# Reshaping a minibinder against a bacterial four helix bundle protein

The target was a bacterial four helix bundle protein.

Target sequence: MGEINRDIYERCVRFSEVAVAVLRKLKPDYIDRVLIVQLVRSATSVGANMMEASESVSKRDFVNRLSIALKEAKESRYWIKLLAVTHSEVESLLVESDEIVKILATIKRRYLLATQV

Starting binder: NKEEAVREAKELLREVKRMLEAGAPNEDIGRLLRKAAHVMRKAGGTPEEFAALLKEVFIEEDQ

Predicted complex (target, then binder):
Amino acid sequence: MGEINRDIYERCVRFSEVAVAVLRKLKPDYIDRVLIVQLVRSATSVGANMMEASESVSKRDFVNRLSIALKEAKESRYWIKLLAVTHSEVESLLVESDEIVKILATIKRRYLLATQV
Amino acid sequence: NKEEAVREAKELLREVKRMLEAGAPNEDIGRLLRKAAHVMRKAGGTPEEFAALLKEVFIEEDQ
Repeated sequence: MGEINRDIYERCVRFSEVAVAVLRKLKPDYIDRVLIVQLVRSATSVGANMMEASESVSKRDFVNRLSIALKEAKESRYWIKLLAVTHSEVESLLVESDEIVKILATIKRRYLLATQV
Repeated sequence: NKEEAVREAKELLREVKRMLEAGAPNEDIGRLLRKAAHVMRKAGGTPEEFAALLKEVFIEEDQ
């Protein structure tokens, strides 16, 4: 359980930070403002929950935090997909969100399988 | 009225989702997304209500 690469925790926090920084630079129309509000909430939740997961005191707490982060990363990915329709500036953020979803899902699967013994 | 606008906006957003998943041109996706937002605004819908419709279609509905 403690063998998870520390880089994923830092990567999720960085994702949250980069998301906020990128979004501050957009010139938002009405739809963009709606999407930005939702994305800021979901993206910062990814970093916050993974930070809590890095400090977890039990496997149950870790899996709970990881599951929330994964759900929020999937939500973030959708909002970024919609923003990318009119803002090519967010394409690298979309790629990163997709990578984070894949990594967190893999970690969750491995943890659930490892705990069956 | 507002109930009709919600139904119309949801149908438009479902089409946006289908187009996005099918790789339709961004110009066409953007035009339809703006139409959905316009329908809600004209009926007095709030940004929060439009966000709720987006979540319903994109996060909560399976396809």

All structures and outcomes here were computed rather than measured, with each change judged by how favorably a prediction rated the interface.

## Around the target's Tyr78

The first candidate put glutamine in place of the binder's Glu21, methionine in place of Arg41 and tryptophan in place of Phe58, and was predicted to weaken binding. On helix 3, Phe58 had rested against the target's Tyr78 and Leu82. The larger ring kept Tyr78 but traded Leu82 for Glu75, perhaps a poorer hydrophobic fit. The starting design remained the reference.

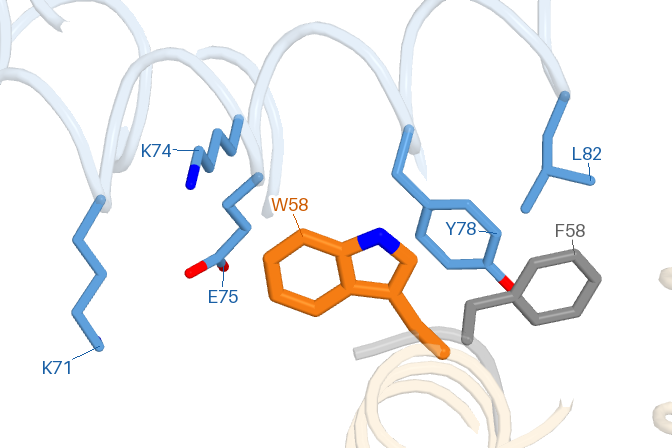
Tryptophan in place of Phe58 near the target's Glu75, Tyr78 and Leu82, with the old side chain gray, the new one orange and target residues blue. In every panel, a dashed line is a polar contact in that particular model; a bond that most other predictions lack is treated as absent in the text.

With aspartate in place of Glu21, lysine in place of Asn26 and tyrosine in place of His38, the modelled interaction got stronger. On helix 1, Asp21 hydrogen-bonded to the target's Tyr78, which glutamate had only grazed. On helix 2, Lys26 still touched the target's Val85 and added a salt bridge to Glu91. Either could have helped, while the binder's Tyr38 made no lasting contact. All three changes entered the reference.

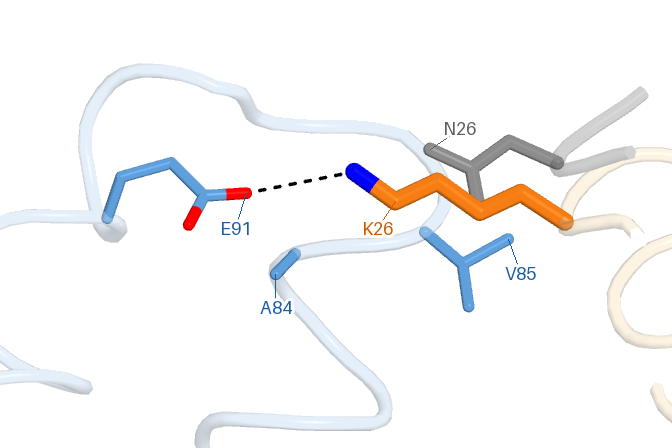
Lysine in place of Asn26 beside the target's Ala84, Val85 and Glu91.

Tryptophan in place of both Leu20 and Ile59, with methionine in place of Pro47, was predicted to weaken binding greatly. The binder could no longer be placed reliably. Leu20 had nestled against the target's Tyr78, Lys81 and Leu82, Ile59 against Glu75 and Trp79, and Pro47 against Tyr30. These sites may have lacked room for the added bulk.

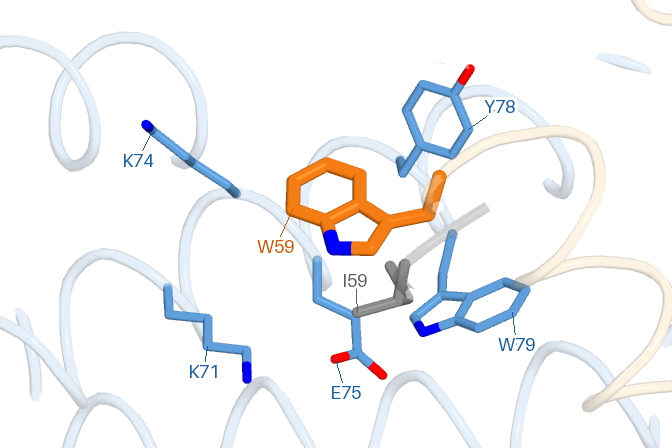
Tryptophan in place of Ile59 near the target's Glu75, Tyr78 and Trp79.

Glutamate in place of Lys17 and asparagine in place of Arg41 made the modelled interaction much weaker. The binder's long basic side chains had lain against the target's Tyr78 and Tyr30, respectively, and their shorter replacements only brushed those rings. The binder's Asp21 also lost its hydrogen bond.

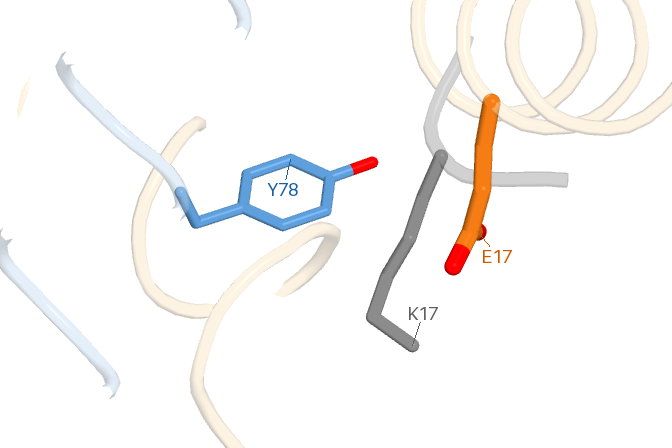
Glutamate in place of Lys17 beside the target's Tyr78.

## Along the binder's helix 3

Next came alanine in place of Arg41, phenylalanine in place of Pro47 and tryptophan in place of Phe50, and predicted binding weakened sharply. Trp50 kept the contact with the target's Val34, but Phe47 met Arg33 and Val34 instead of Tyr30. The binder's positions 37 and 41 also let go of that tyrosine, and leaving it exposed probably hurt.

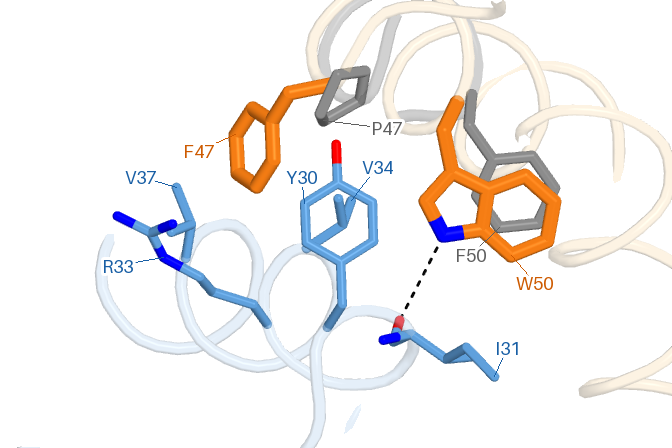
Phenylalanine in place of Pro47 and tryptophan in place of Phe50 near the target's Tyr30, Arg33 and Val34.

The modelled interaction got much weaker with valine in place of Pro47 and lysine in place of Phe58. Valine still reached the target's Tyr30, so suspicion fell on the lysine, which lost the ring's contacts with the target's Trp79 and Leu82. A charged tip suits such a hydrophobic patch poorly.

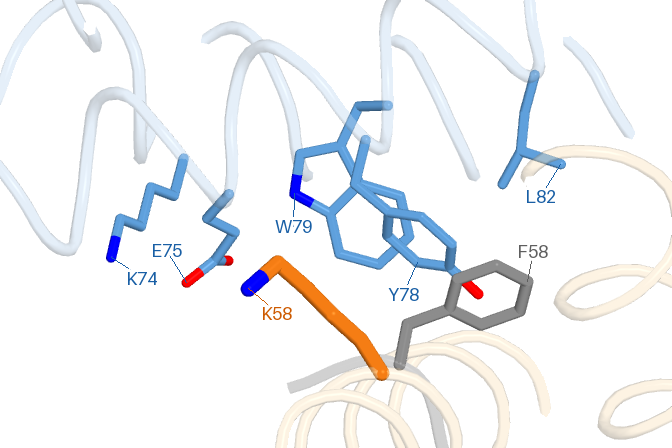
Lysine in place of Phe58 among the target's Glu75, Tyr78, Trp79 and Leu82.

A candidate with glutamate in place of Asp21 and tyrosine in place of Phe50 was predicted to bind far more weakly. Restoring the longer acid removed the hydrogen bond to the target's Tyr78. Tyr50 still touched the target's Val34, though its hydroxyl may have been unwelcome there.

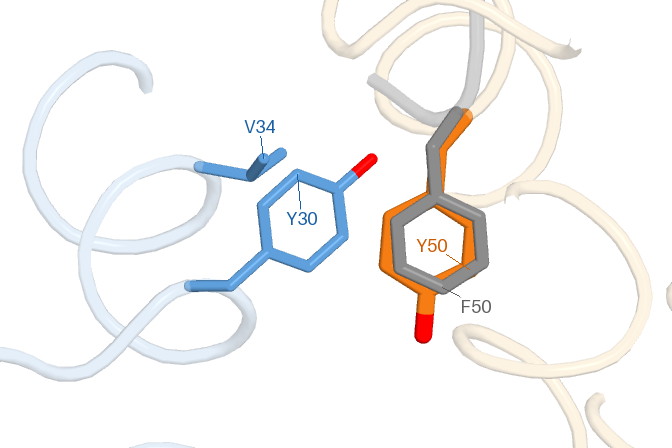
Tyrosine in place of Phe50 beside the target's Tyr30 and Val34.

Isoleucine in place of Val6, on helix 1, and alanine in place of Leu53, on helix 3, were predicted to strengthen binding. Neither position held a steady contact with the target before or after, so the contacts offered no explanation. Both changes joined the reference.

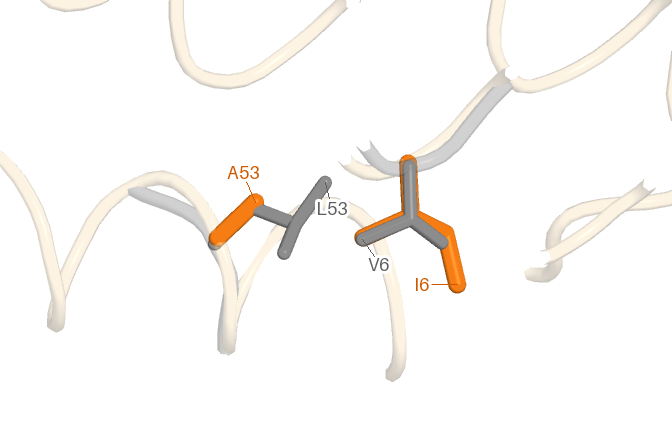
Isoleucine in place of Val6 and alanine in place of Leu53, with no target residue near enough to draw.

Isoleucine in place of Phe50 and tyrosine in place of Phe58 left predicted binding essentially unchanged, and the reference stood. Ile50 touched the target's Tyr30 as well as Val34, and Tyr58 hydrogen-bonded to the backbone of the target's Glu75. The binder's Arg34 and Lys55 also gained salt bridges. Losing the helix 1 hydrogen bonds to the target's Tyr78, and the ring's contacts with Trp79 and Leu82, may have offset these gains.

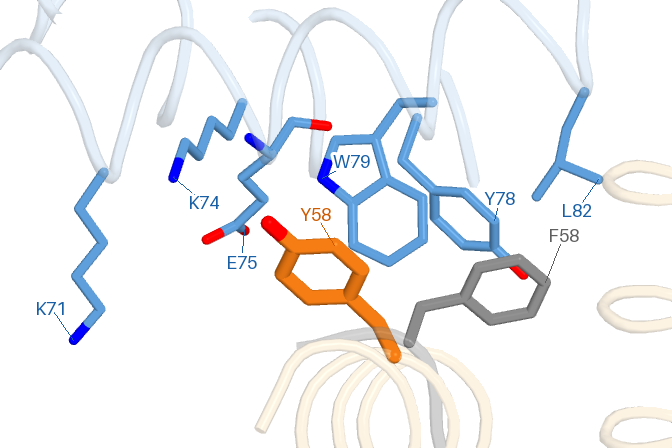
Tyrosine in place of Phe58 near the target's Glu75, Tyr78, Trp79 and Leu82.

## From the target's Val85 to Glu75

With methionine in place of both Lys26 and Arg41, the modelled interaction weakened greatly. Met26 still touched the target's Val85 but, lacking an amino group, lost the salt bridge to Glu91 and a hydrogen bond to the backbone of Ala84. Met41 drifted off the target's Tyr30.

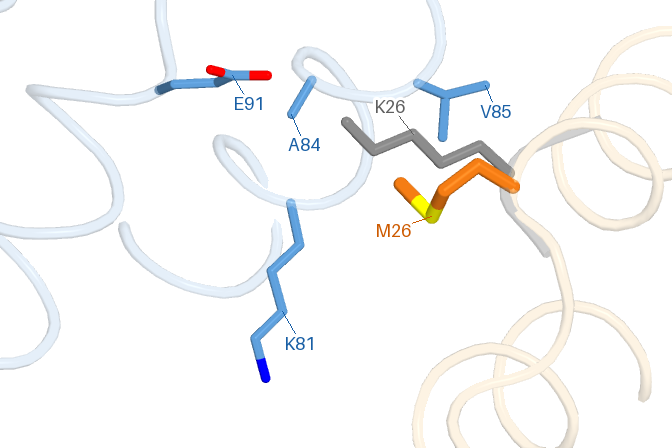
Methionine in place of Lys26 beside the target's Ala84, Val85 and Glu91.

Phenylalanine in place of Lys26 and asparagine in place of Leu33 were predicted to weaken binding severely, and no dependable docking arrangement emerged. The pair removed the charge facing the target's Glu91 and put a polar amide where leucine had met the target's Ile31. Either could have been costly.

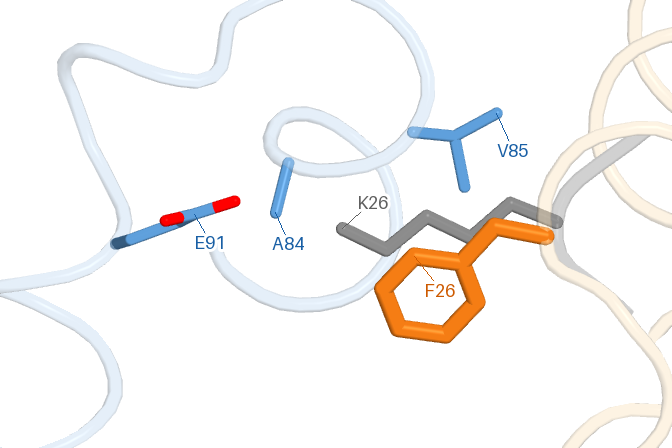
Phenylalanine in place of Lys26 near the target's Ala84, Val85 and Glu91.

Glutamine in place of Arg41, tyrosine in place of Lys55 and leucine in place of Ile59 gave a much weaker modelled interaction. Gln41 and Leu59 kept their predecessors' contacts. Lys55 had lain along the target's Gln38 and Trp79, whereas tyrosine only skimmed the surface, which suggested that a flexible chain fitted better.

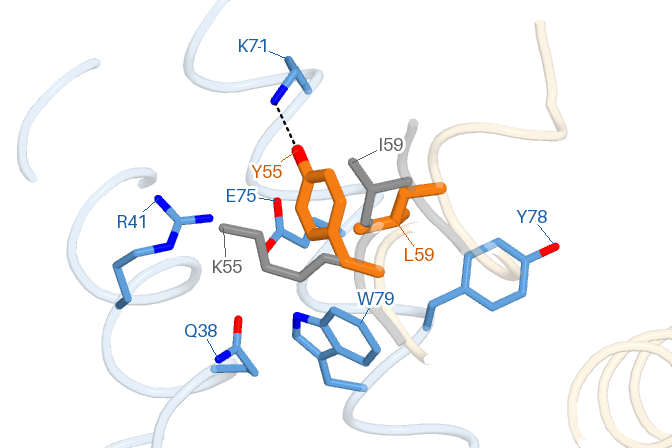
Tyrosine in place of Lys55 and leucine in place of Ile59 near the target's Gln38, Glu75 and Trp79.

Predicted binding was far weaker with phenylalanine in place of Lys26 and valine in place of Ile29. Both new side chains touched the target's Val85, and the ring also met Ala84. The lysine's salt bridge and hydrogen bond were gone, however, and nonpolar contact apparently could not replace them.

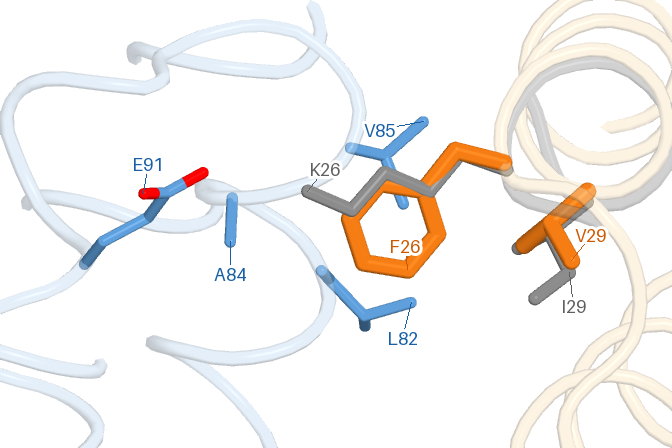
Phenylalanine in place of Lys26 and valine in place of Ile29 near the target's Ala84, Val85 and Glu91.

## The faces around the target's Tyr78 and Ile31

Alanine in place of Val16 and glutamate in place of Lys17 greatly weakened the modelled interaction. Val16 had only grazed the target's Leu82, but Lys17 had both leaned on and hydrogen-bonded to the target's Tyr78. As with the earlier Glu17, the binder's Asp21 lost its hydrogen bond and Leu20 left the target's Leu82. Neighboring acids at 17 and 21 may have repelled each other.

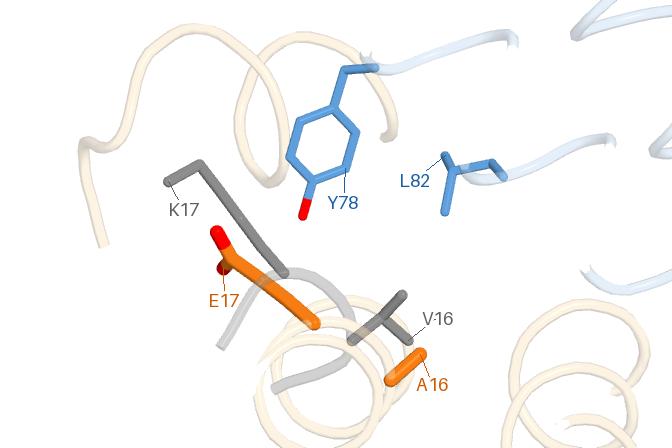
Alanine in place of Val16 and glutamate in place of Lys17 near the target's Tyr78 and Leu82.

Leucine in place of both Phe50 and Ala51 made no real difference to predicted binding, and was not kept. Leu50 shifted from the target's Val34 to Tyr30 and Ile31, while Leu51 covered Val34 and kept Gln38. The binder's Arg34 again formed salt bridges, but Lys17 lost the target's Tyr78, possibly an even trade.

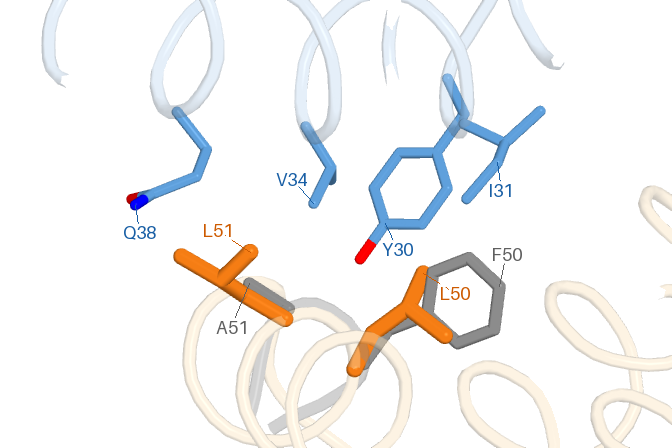
Leucine in place of Phe50 and Ala51 against the target's Tyr30, Ile31, Val34 and Gln38.

With aspartate in place of Ala37 and threonine in place of Phe58, the modelled interaction became much weaker. Asp37 kept alanine's contacts with the target's Tyr30 and Ile31 but brought a charge to that nonpolar surface. The small threonine retained only the target's Tyr78, giving up Trp79 and Leu82. Both plausibly contributed.

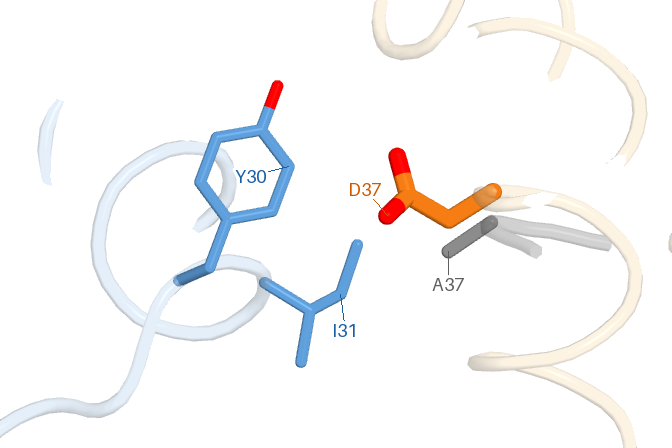
Aspartate in place of Ala37 beside the target's Tyr30 and Ile31.

Methionine in place of Phe50 and arginine in place of Lys55 were predicted to strengthen binding. Met50 reached the target's Ile31 as well as Val34. Arg55 exchanged the target's Trp79 for a salt bridge with Glu75, though it remained near the like-charged target Arg41. The binder's Arg34 paired with the target's Asp29 and Asp32, this time with Lys17 and Asp21 still holding the target's Tyr78, which may explain the gain. Both changes were kept.

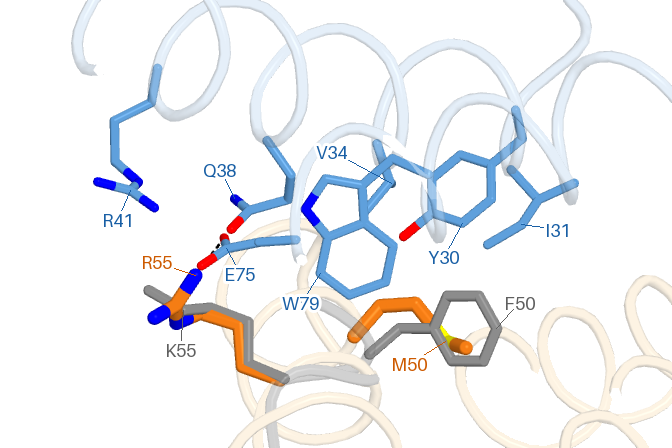
Methionine in place of Phe50 and arginine in place of Lys55 near the target's Ile31, Val34, Arg41 and Glu75.

## What the target favored

That candidate was the best overall, predicted to bind far more strongly than the start. It carried Ile6, Asp21, Lys26, Tyr38, Met50, Ala53 and Arg55.

Final binder: NKEEAIREAKELLREVKRMLDAGAPKEDIGRLLRKAAYVMRKAGGTPEEMAAALREVFIEEDQ

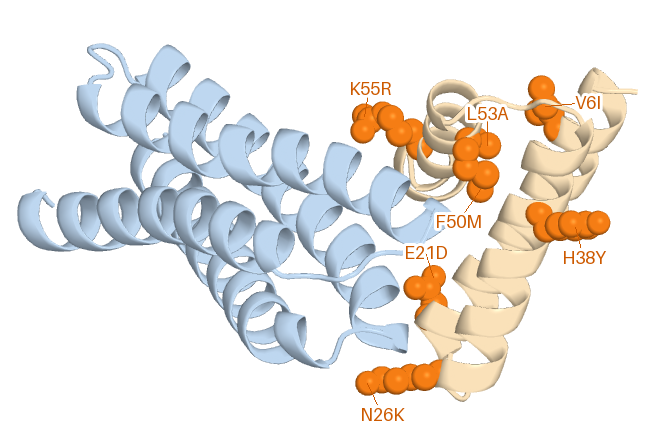
The final complex, with the target pale blue, the binder pale orange and side chains that differ from the start as orange spheres.

Because changes always came in groups, each position's preference remained an inference. The predictions favored covering the target's Tyr78, Trp79 and Leu82 with the binder's Leu20, Leu54, Phe58 and Ile59, while Lys17 and Asp21 hydrogen-bonded to that tyrosine. Against the target's Tyr30, Ile31 and Val34, they favored the binder's Leu33, small Ala37, long Arg41, Pro47 and an aliphatic side chain at 50, with methionine in the best design. Positive charges at binder positions 26, 34 and 55 suited the target's Glu91, its Asp29 and Asp32, and its Glu75, respectively.

The predictions argued against an acid at binder position 17, a nonpolar residue at 26, replacing the arginine at 41, aromatics larger than phenylalanine at 50, and a small, charged or oversized side chain at 58.